Researcher: A binder for this site has to cover nonpolar side chains on helices while also satisfying the polar backbone of neighbouring loops. The target is an antitoxin Xre/MbcA/ParS-like toxin-binding domain-containing protein from Alphaproteobacteria, and the binder is a nanobody.

The target sequence is: MAGSPKAVKGTVGTRRSSRTGHLASGQFSLAGSGSFVMRFMDTGGIVDVDRVADAFHMSKGQLAETAGLGAATVSKADRRTSPRAQTRVTEMLEIISRIREWAGGEAQAMAWYRSQPIPALDGRTPEALVKSGKAGAVRDYLDHLALGGFA

The starting nanobody is: QVQLVESGGGLVQAGGSLRLSCAASGRTSGLSGMAWFRRAPGKEREFVAAITWTAGTTYYTDSVKGRFTISRDHAKNTVSLQMNSLRPEDTAVYYCAAKEIRILTGELTISWGQGTRVTVSA

Predicted complex (target, then binder):
């Protein structure tokens, strides 16, 4: 079966929803990845950095480096709950939630995130791309990976 | 590997609606997305709609945009296709497809259902 749909490859209609791939609150959907990310949230919807670090067996310093945040940002309560810190940790968690079953587990997903070069994105790792403000590029790549081959 | 069973096909008048469902069973841990394809009499199988499994991003062929809606239910491992404003040209056998990814090895697998017939009478 060739399986490649000509009319919808890289579809324009759904591309509009993914083009706002910067984590604007209205674009950021937790529906499919929401149960995973919610495991790390308090009742106010704030991601608890300590829970994230614990789940991945990382120090807070290692988590800060991975998310592209300063060490003081993750160690201080008022800074770890800031919009910037929350966006970065959420972007990381959302990407991990998309691929964790594809990788065979959460640890393997984190290893992929931190270490796997993506040839289609100039050999940059997901971590490097997200730290440089290109989480949208990673999400677009994962969407194409998820549905490529149907086309 | 994933096993797929479609349901919901049938005979409907033009302008009517049908809802197709596809249940995925077996090993679903690597599921990356699900899709609907269709094969009209005398034609090759063509893409209709797809949805990414985790993110829920949707894609549609141009001829069904605005009339068909694809959705998924994680709890039931199902994908559905709501088909509204049906036309005789939508008459086809509709097939569910599922894609699995092993991202660390790069392996991709596509599984297909047996198909469910949709007939739209004038």
């Amino acid at each position: 079966m060739a399986g490649s749909p000509k009319a919808v490859k890289g579809t324009v209609g759904t591309r509009r929803s993914s083009r706002t791939g910067h984590l604007a609150s209205g674009q950021f959907s937790l529906a499919g990845s929401g149960s995973f990310v919610m495991r790390f949230m308090d009742t106010g919807g704030i991601v608890d950095v300590d829970r994230v670090a614990d789940a991945f067996h990382m120090s807070k310093g290692q988590l800060a480096e991975t998310a592209g945040l300063g060490a003081a940002t993750v160690s201080k309560a008022d800074r770890r709950t800031s919009p910037r810190a929350q966006t970065r940790v959420t972007e990381m968690l959302e990407i991990i939630s998309r691929i964790r079953e594809w990788a065979g587990g959460e640890a393997q997903a984190m290893a992929w995130y931190r270490s796997q070069p993506i040839p289609a994105l100039d050999g940059r790792t997901p971590e490097a791309l997200v730290k440089s403000g290109k989480a949208g590029a990673v999400r677009d790549y994962l969407d194409h990976l998820a549905l490529g081959g149907f086309a | 590997q994933v096993q797929l069973v479609e349901s919901g096909g049938g005979l409907v008048q033009a302008g009517g609606s049908l809802r197709l469902s596809c249940a995925a069973s077996g090993r679903t841990s690597g599921l990356s997305g699900m899709a609907w394809f269709r094969r009209a009499p005398g034609k090759e199988r063509e893409f209709v709609a797809a949805i990414t499994w985790t993110a829920g991003t949707t894609y549609y062929t141009d001829s069904v945009k605005g009339r068909f809606t694809i959705s998924r239910d994680h709890a039931k491992n199902t994908v559905s296709l709501q088909m509204n404003s049906l036309r005789p040209e939508d008459t086809a056998v509709y097939y569910c497809a599922a894609k699995e990814i092993r991202i660390l090895t790069g392996e991709l697998t596509i599984s297909w259902g047996q198909g469910t017939r949709v007939t739209v009478s004038a």

Modeller: Nothing here is measured; every structure and every effect on binding is a computed prediction. Numbering runs sequentially along each chain, with no antibody scheme. Each design makes one replacement in the parent sequence, meaning the best so far.

Researcher: The binder's Ile51, in CDR2, grazes target Leu147. Is binding to the target enhanced by the Ile51Leu variant?

Modeller: No, predicted binding is diminished, and no reliable pose emerges. So faint a contact hardly explains the loss, though isoleucine's shape may help support the loop. The parent sequence stays.

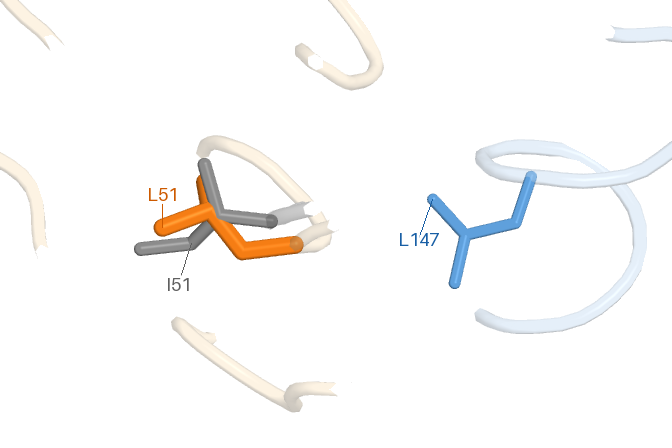
Ile51Leu beside target Leu147, with the old side chain gray, the new one orange and the target blue. Throughout, dashed lines are the polar contacts of just the one model drawn; the description keeps to bonds found in a majority of the models.

Researcher: Leu104, in the binder's CDR3, rests against target Ala103, Gln108 and Trp112. Does Leu104Glu show enhanced affinity over the parent sequence?

Modeller: No, modelled affinity is greatly diminished, and the new contacts are uncertain. Glutamate probably pays a high price for bringing a charge onto a largely nonpolar patch.

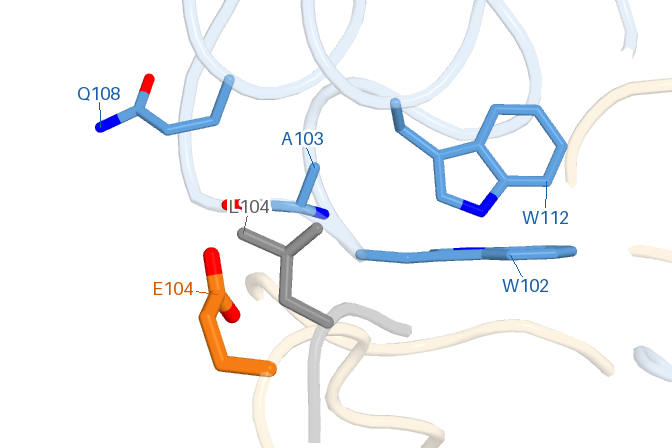
Leu104Glu laid onto the earlier pose, with target Trp102, Ala103, Gln108 and Trp112.

Researcher: Ala35, in CDR1, touches target Phe150. Does Ala35Ile strengthen binding?

Modeller: No, binding is predicted to get weaker, with no dependable placement of the binder. A likely reason is that alanine leaves room for the phenyl ring, whereas isoleucine crowds it.

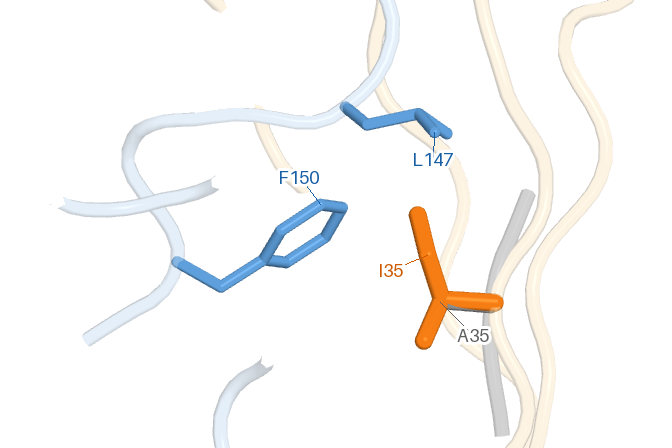
Ala35Ile with target Leu147 and Phe150.

Researcher: Ala98, in CDR3, only brushes the same target ring. In which direction does Ala98Gly push binding?

Modeller: Nowhere; computed binding stays put, so alanine is kept. Glycine still brushes target Phe150. The pose shifts, and the binder loses Leu31's backbone hydrogen bond to target Trp102 and His74's contact with target Gly32, which suggests neither is essential.

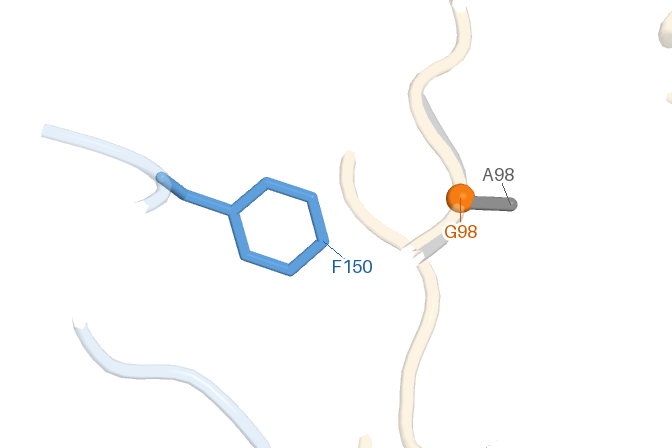
Ala98Gly near target Phe150, with the old binder laid onto the new pose.

Researcher: Lys99, in CDR3, hydrogen-bonds to the backbone of target Leu145 and Gly148 and lies against target Ala146 and Phe150. Is binding enhanced by Lys99Tyr?

Modeller: No, it is sharply diminished in the prediction, and no clear pose remains. Lysine offers a slender nonpolar stem and an amino group suited to backbone carbonyls. A rigid, bulky tyrosine probably cannot reproduce that combination.

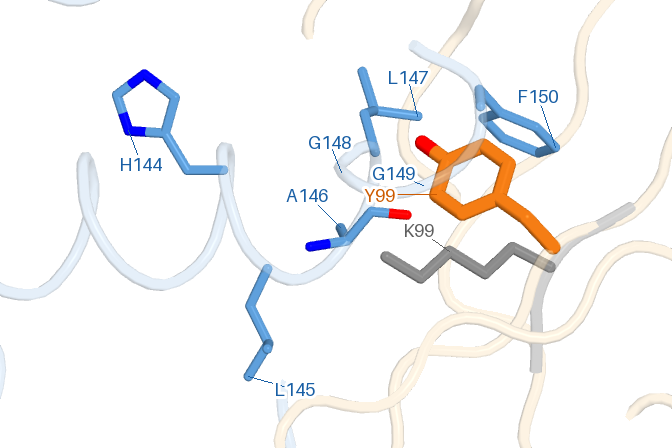
Lys99Tyr laid onto the earlier pose, with target residues His144 through Phe150.

Researcher: Thr58, in CDR2, makes glancing contact with target Thr11 and Thr14. Does Thr58Arg show enhanced affinity over the parent sequence?

Modeller: No, expected affinity is comparable. Arginine finds no lasting partner, and binder His74 loses touch with target Gly32. The long charged side chain presumably stays in solvent.

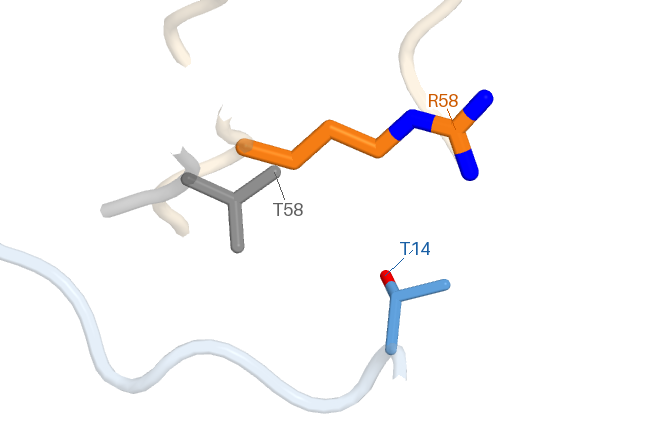
Thr58Arg with target Thr14.

Researcher: Does Thr58Gln, a neutral replacement for that same lightly engaged threonine, strengthen binding?

Modeller: No, predicted binding stays about the same. The pose shifts and glutamine just reaches target Thr14. This position seems too peripheral for either replacement to matter, and threonine stays.

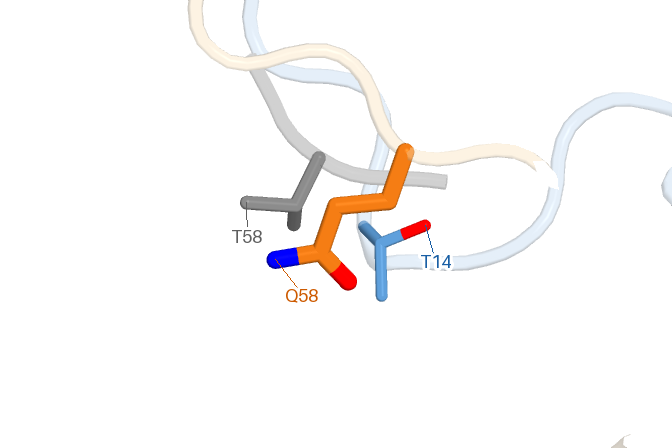
Thr58Gln with target Thr14.

Researcher: Ser32, in CDR1, sits against target Trp102 and Ala146 and hydrogen-bonds to the latter's backbone. In which direction does Ser32Val push binding?

Modeller: Downward, by prediction, leaving the pose unresolved. Valine has no hydroxyl to make that bond and adds a branch in what may be a tight space; either could account for the loss.

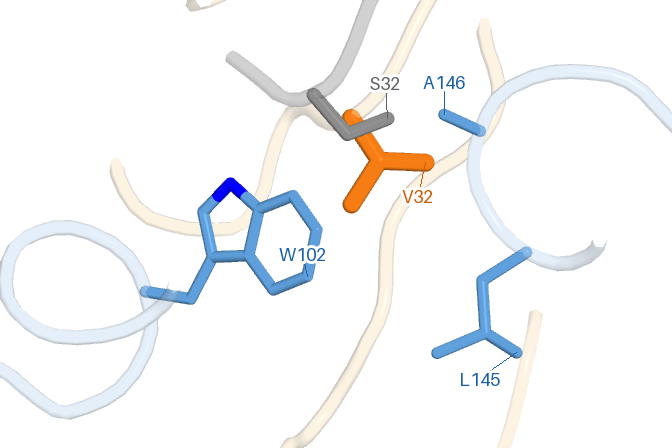
Ser32Val with target Trp102, Leu145 and Ala146.

Researcher: Back at binder Leu104, which covers target Ala103, Gln108 and Trp112, is binding enhanced by Leu104Pro?

Modeller: No, modelled binding is greatly diminished, and the contacts cannot be trusted. Proline has less reach and restricts the backbone, so it may remove a grip that this parent sequence depends on.

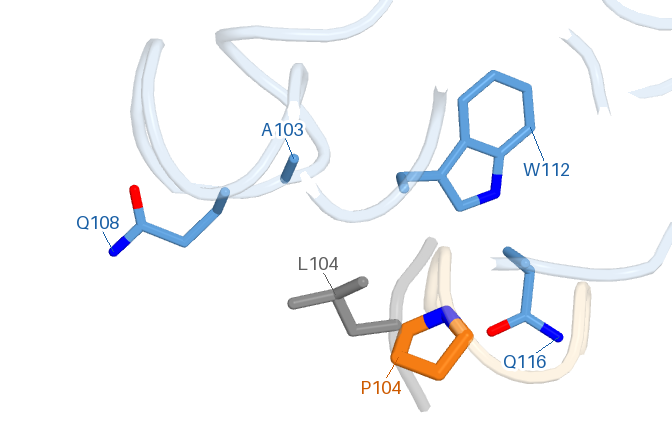
Leu104Pro with target Ala103, Gln108, Trp112 and Gln116.

Researcher: Leu104Asn swaps the leucine on that patch for a polar residue of similar shape. Does it show enhanced affinity over the parent sequence?

Modeller: No, computed affinity is far lower, again without a settled pose. Asparagine is neutral, so charge alone cannot explain the losses here. In this background the loop appears to need leucine's nonpolar contact.

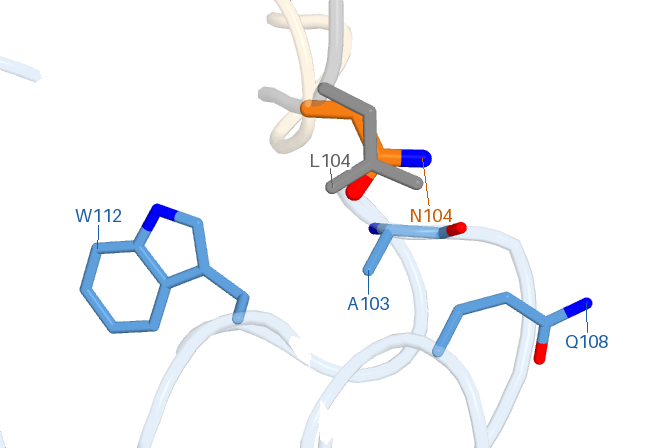
Leu104Asn laid onto the earlier pose, with target Ala103, Gln108 and Trp112.

Researcher: Ile103, in CDR3, nestles among target Ile99, Trp102, Ala103, Trp112 and Leu145, and shares a backbone hydrogen bond with that Trp102. Does Ile103Trp strengthen binding?

Modeller: No, binding is predicted to get much weaker, and no credible arrangement appears. Isoleucine probably fills this hydrophobic pocket already, leaving too little space for an indole. The parent sequence is still the starting one.

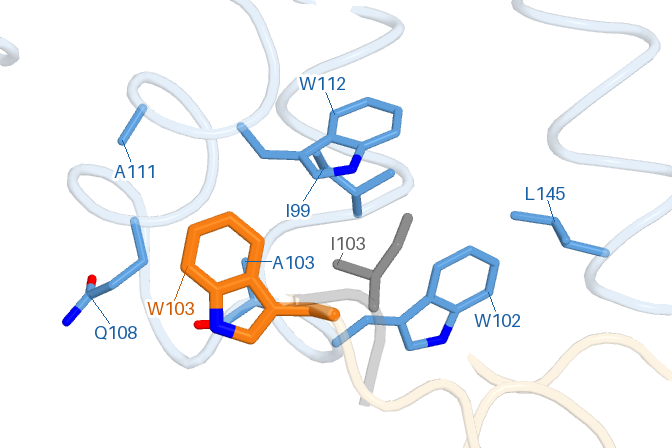
Ile103Trp among target Ile99, Trp102, Ala103, Trp112 and Leu145.

Researcher: Nearby in CDR3, Ile101 leans on target Trp102 and Leu145. In which direction does Ile101Leu push binding?

Modeller: Upward, in the prediction, and this design becomes the parent sequence. Leucine meets the same target residues, while the pose shifts and binder His74 leaves target Gly32. The contacts alone do not explain the gain; moving the branch farther from the backbone may give a more comfortable fit.

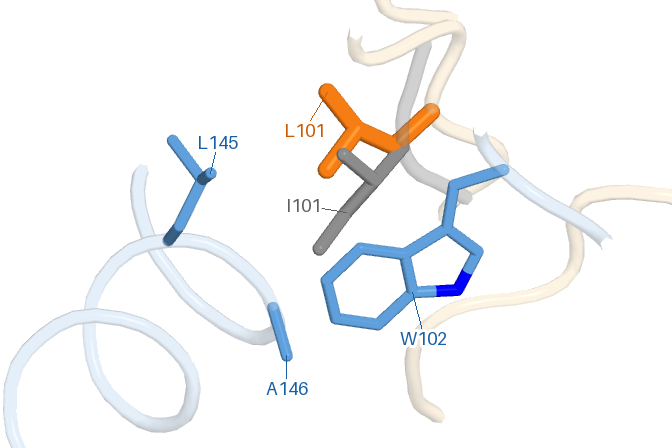
Ile101Leu with target Trp102, Leu145 and Ala146.

Researcher: Ala50, in CDR2, contacts target Leu147. Is binding enhanced by adding Ala50Leu?

Modeller: No, expected binding is severely diminished, with no well-defined complex. The target's leucine probably occupies the space that alanine leaves open, so extra nonpolar bulk gets in its way.

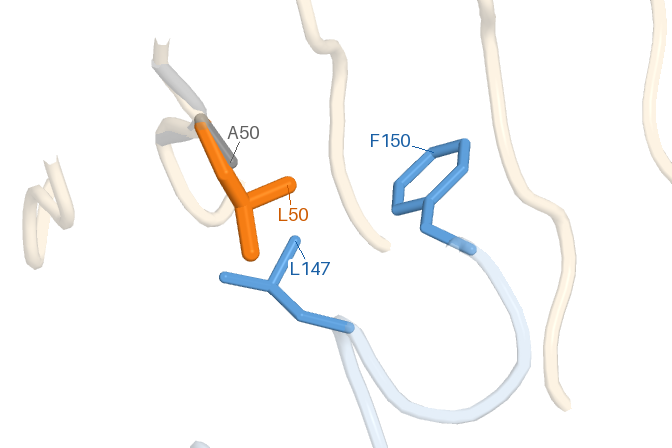
Ala50Leu laid onto the earlier pose, with target Leu147 and Phe150.

Researcher: In this parent sequence, Thr52 of CDR2 touches target Asp143, Ala146 and Leu147. Does Thr52Leu show enhanced affinity?

Modeller: No, predicted affinity drops steeply, and the binder's position is uncertain. Compact threonine, with both a methyl and a hydroxyl, plausibly suits this mixed surface, whereas leucine may crowd the helix and shield the aspartate from water.

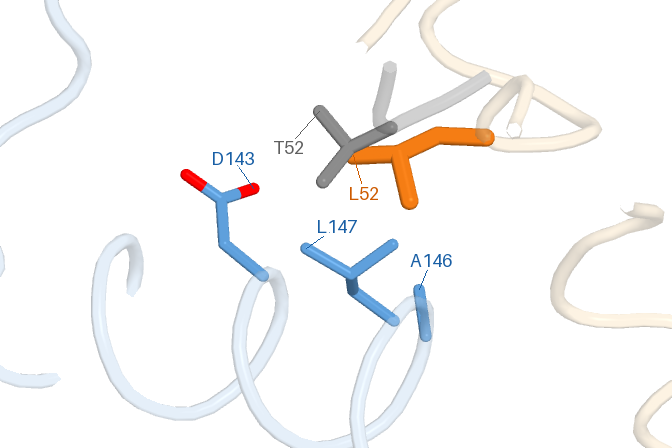
Thr52Leu with target Asp143, Ala146 and Leu147.

Researcher: Gly30, in CDR1, skims target Glu101 and Trp102. Does Gly30Trp strengthen binding?

Modeller: No, modelled binding gets far weaker, with no reliable contacts to inspect. There may be no room for the ring, or the loop may need a backbone shape that glycine adopts most easily.

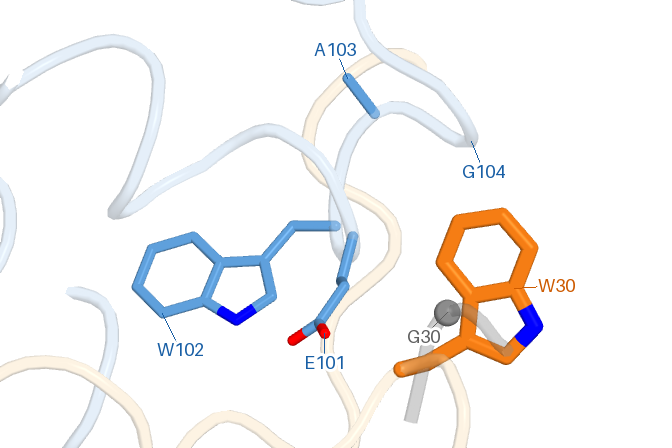
Gly30Trp with target Glu101, Trp102, Ala103 and Gly104.

Researcher: Thr54, in CDR2, lies against target Gly32 and Arg98. In which direction does Thr54Asn push binding?

Modeller: Nowhere; predicted binding holds level, and threonine is retained. Asparagine keeps contact with target Arg98 and hydrogen-bonds to its backbone, but no longer rests on target Gly32. The new bond may merely repay the lost contact and the cost of shedding water.

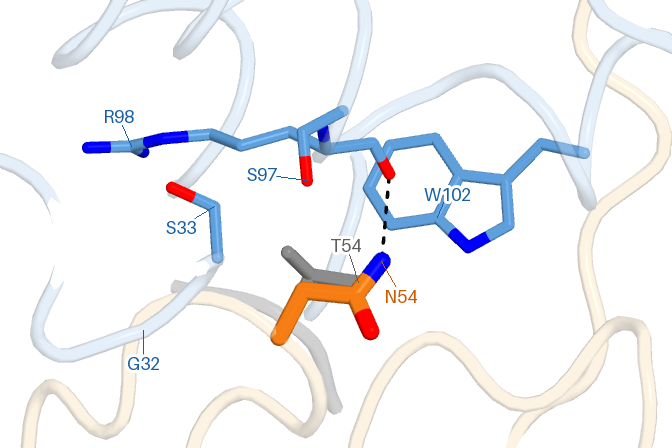
Thr54Asn with target Gly32, Ser33, Ser97, Arg98 and Trp102.

Researcher: Leu108, in CDR3, has no persistent contact with the target. Is binding enhanced by Leu108Tyr?

Modeller: Yes, computed binding is enhanced, and Tyr108 joins Leu101 in the parent sequence. In a shifted pose, tyrosine lies against target Gly10, Thr11, Val12 and Gly149. Backbone hydrogen bonds now join binder Tyr108 to target Gly10, binder Gly106 to target Val12, and binder Ile110 to target Val8, which it also rests against. The pattern resembles paired strands, and the ring probably helps hold the target's N-terminal segment alongside CDR3.

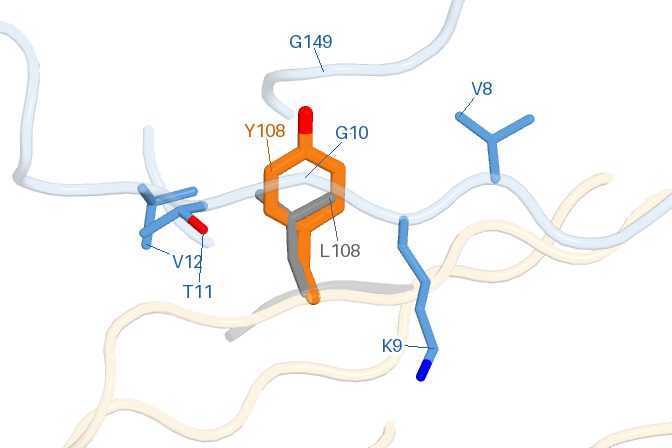
Leu108Tyr with target Val8 through Val12 and Gly149, the old binder laid onto the new pose.

Researcher: Binder Leu104 still touches target Ala103, Gln108 and Trp112. Does Leu104Pro show enhanced affinity over the present parent sequence?

Modeller: Yes, predicted affinity is enhanced, and proline is carried forward despite its large penalty earlier. It only grazes target Trp112 and Gln116. Binder Phe37 gains contact with target Ala151, and binder Gln114 with target Ser4, while binder Ile103 loses target Leu145 and binder Ile110 loses target Gly149.

With the strand pairing in place, proline's constraint on the loop may be worth more than leucine's contact. However, both Ile101Leu and Leu108Tyr separate the two backgrounds, so neither alone can be credited with the reversal.

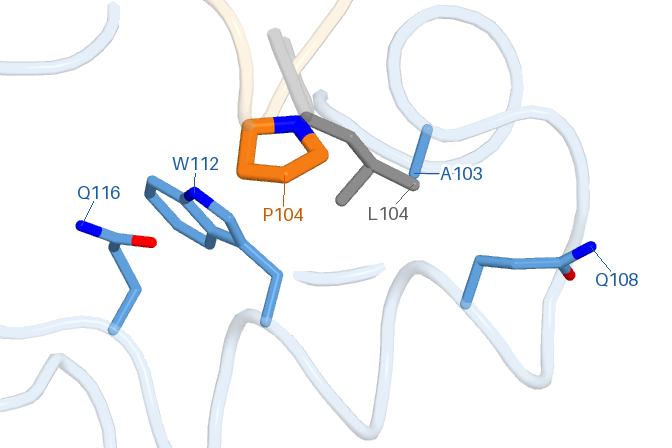
Leu104Pro with target Ala103, Gln108, Trp112 and Gln116.

Researcher: Which design ranks highest overall?

Modeller: Ile101Leu/Leu104Pro/Leu108Tyr, which is predicted to bind far better than the start, although confidence in its modelled interface is only moderate.

Its sequence is: QVQLVESGGGLVQAGGSLRLSCAASGRTSGLSGMAWFRRAPGKEREFVAAITWTAGTTYYTDSVKGRFTISRDHAKNTVSLQMNSLRPEDTAVYYCAAKELRIPTGEYTISWGQGTRVTVSA

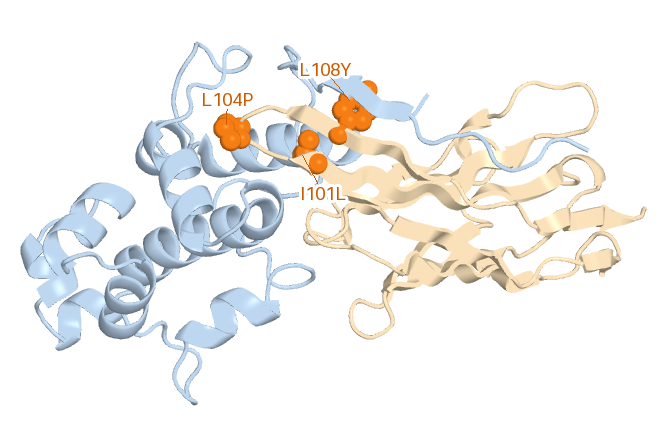
The whole final complex, with the target pale blue, the binder pale orange and the side chains of Ile101Leu/Leu104Pro/Leu108Tyr as orange spheres.

Researcher: What does this target want from a binder?

Modeller: The predictions favor a CDR3 that grips both the helical surface and the N-terminal strand. On the helices, that means aliphatic side chains of the right shape: binder Leu101 against target Trp102 and Leu145, and binder Ile103 in the pocket lined by target Trp102 and Trp112. Along the strand, it means binder Tyr108, with backbone pairing to target Val8, Gly10 and Val12. Near the target's C-terminus, binder Ser32 and Lys99 supply hydrogen bonds to the backbone, while small residues at binder positions 35, 50 and 52 appear to leave room for target Leu147 and Phe150.

They disfavor added bulk at those small positions, large aromatics at binder positions 30, 99 and 103, valine at 32 and leucine at 51. The replacements at binder positions 54, 58 and 98 make little predicted difference. Binder position 104 depends on its surroundings: leucine is strongly favored over glutamate, asparagine and proline in the starting loop, while proline is favored once Leu101 and Tyr108 are present.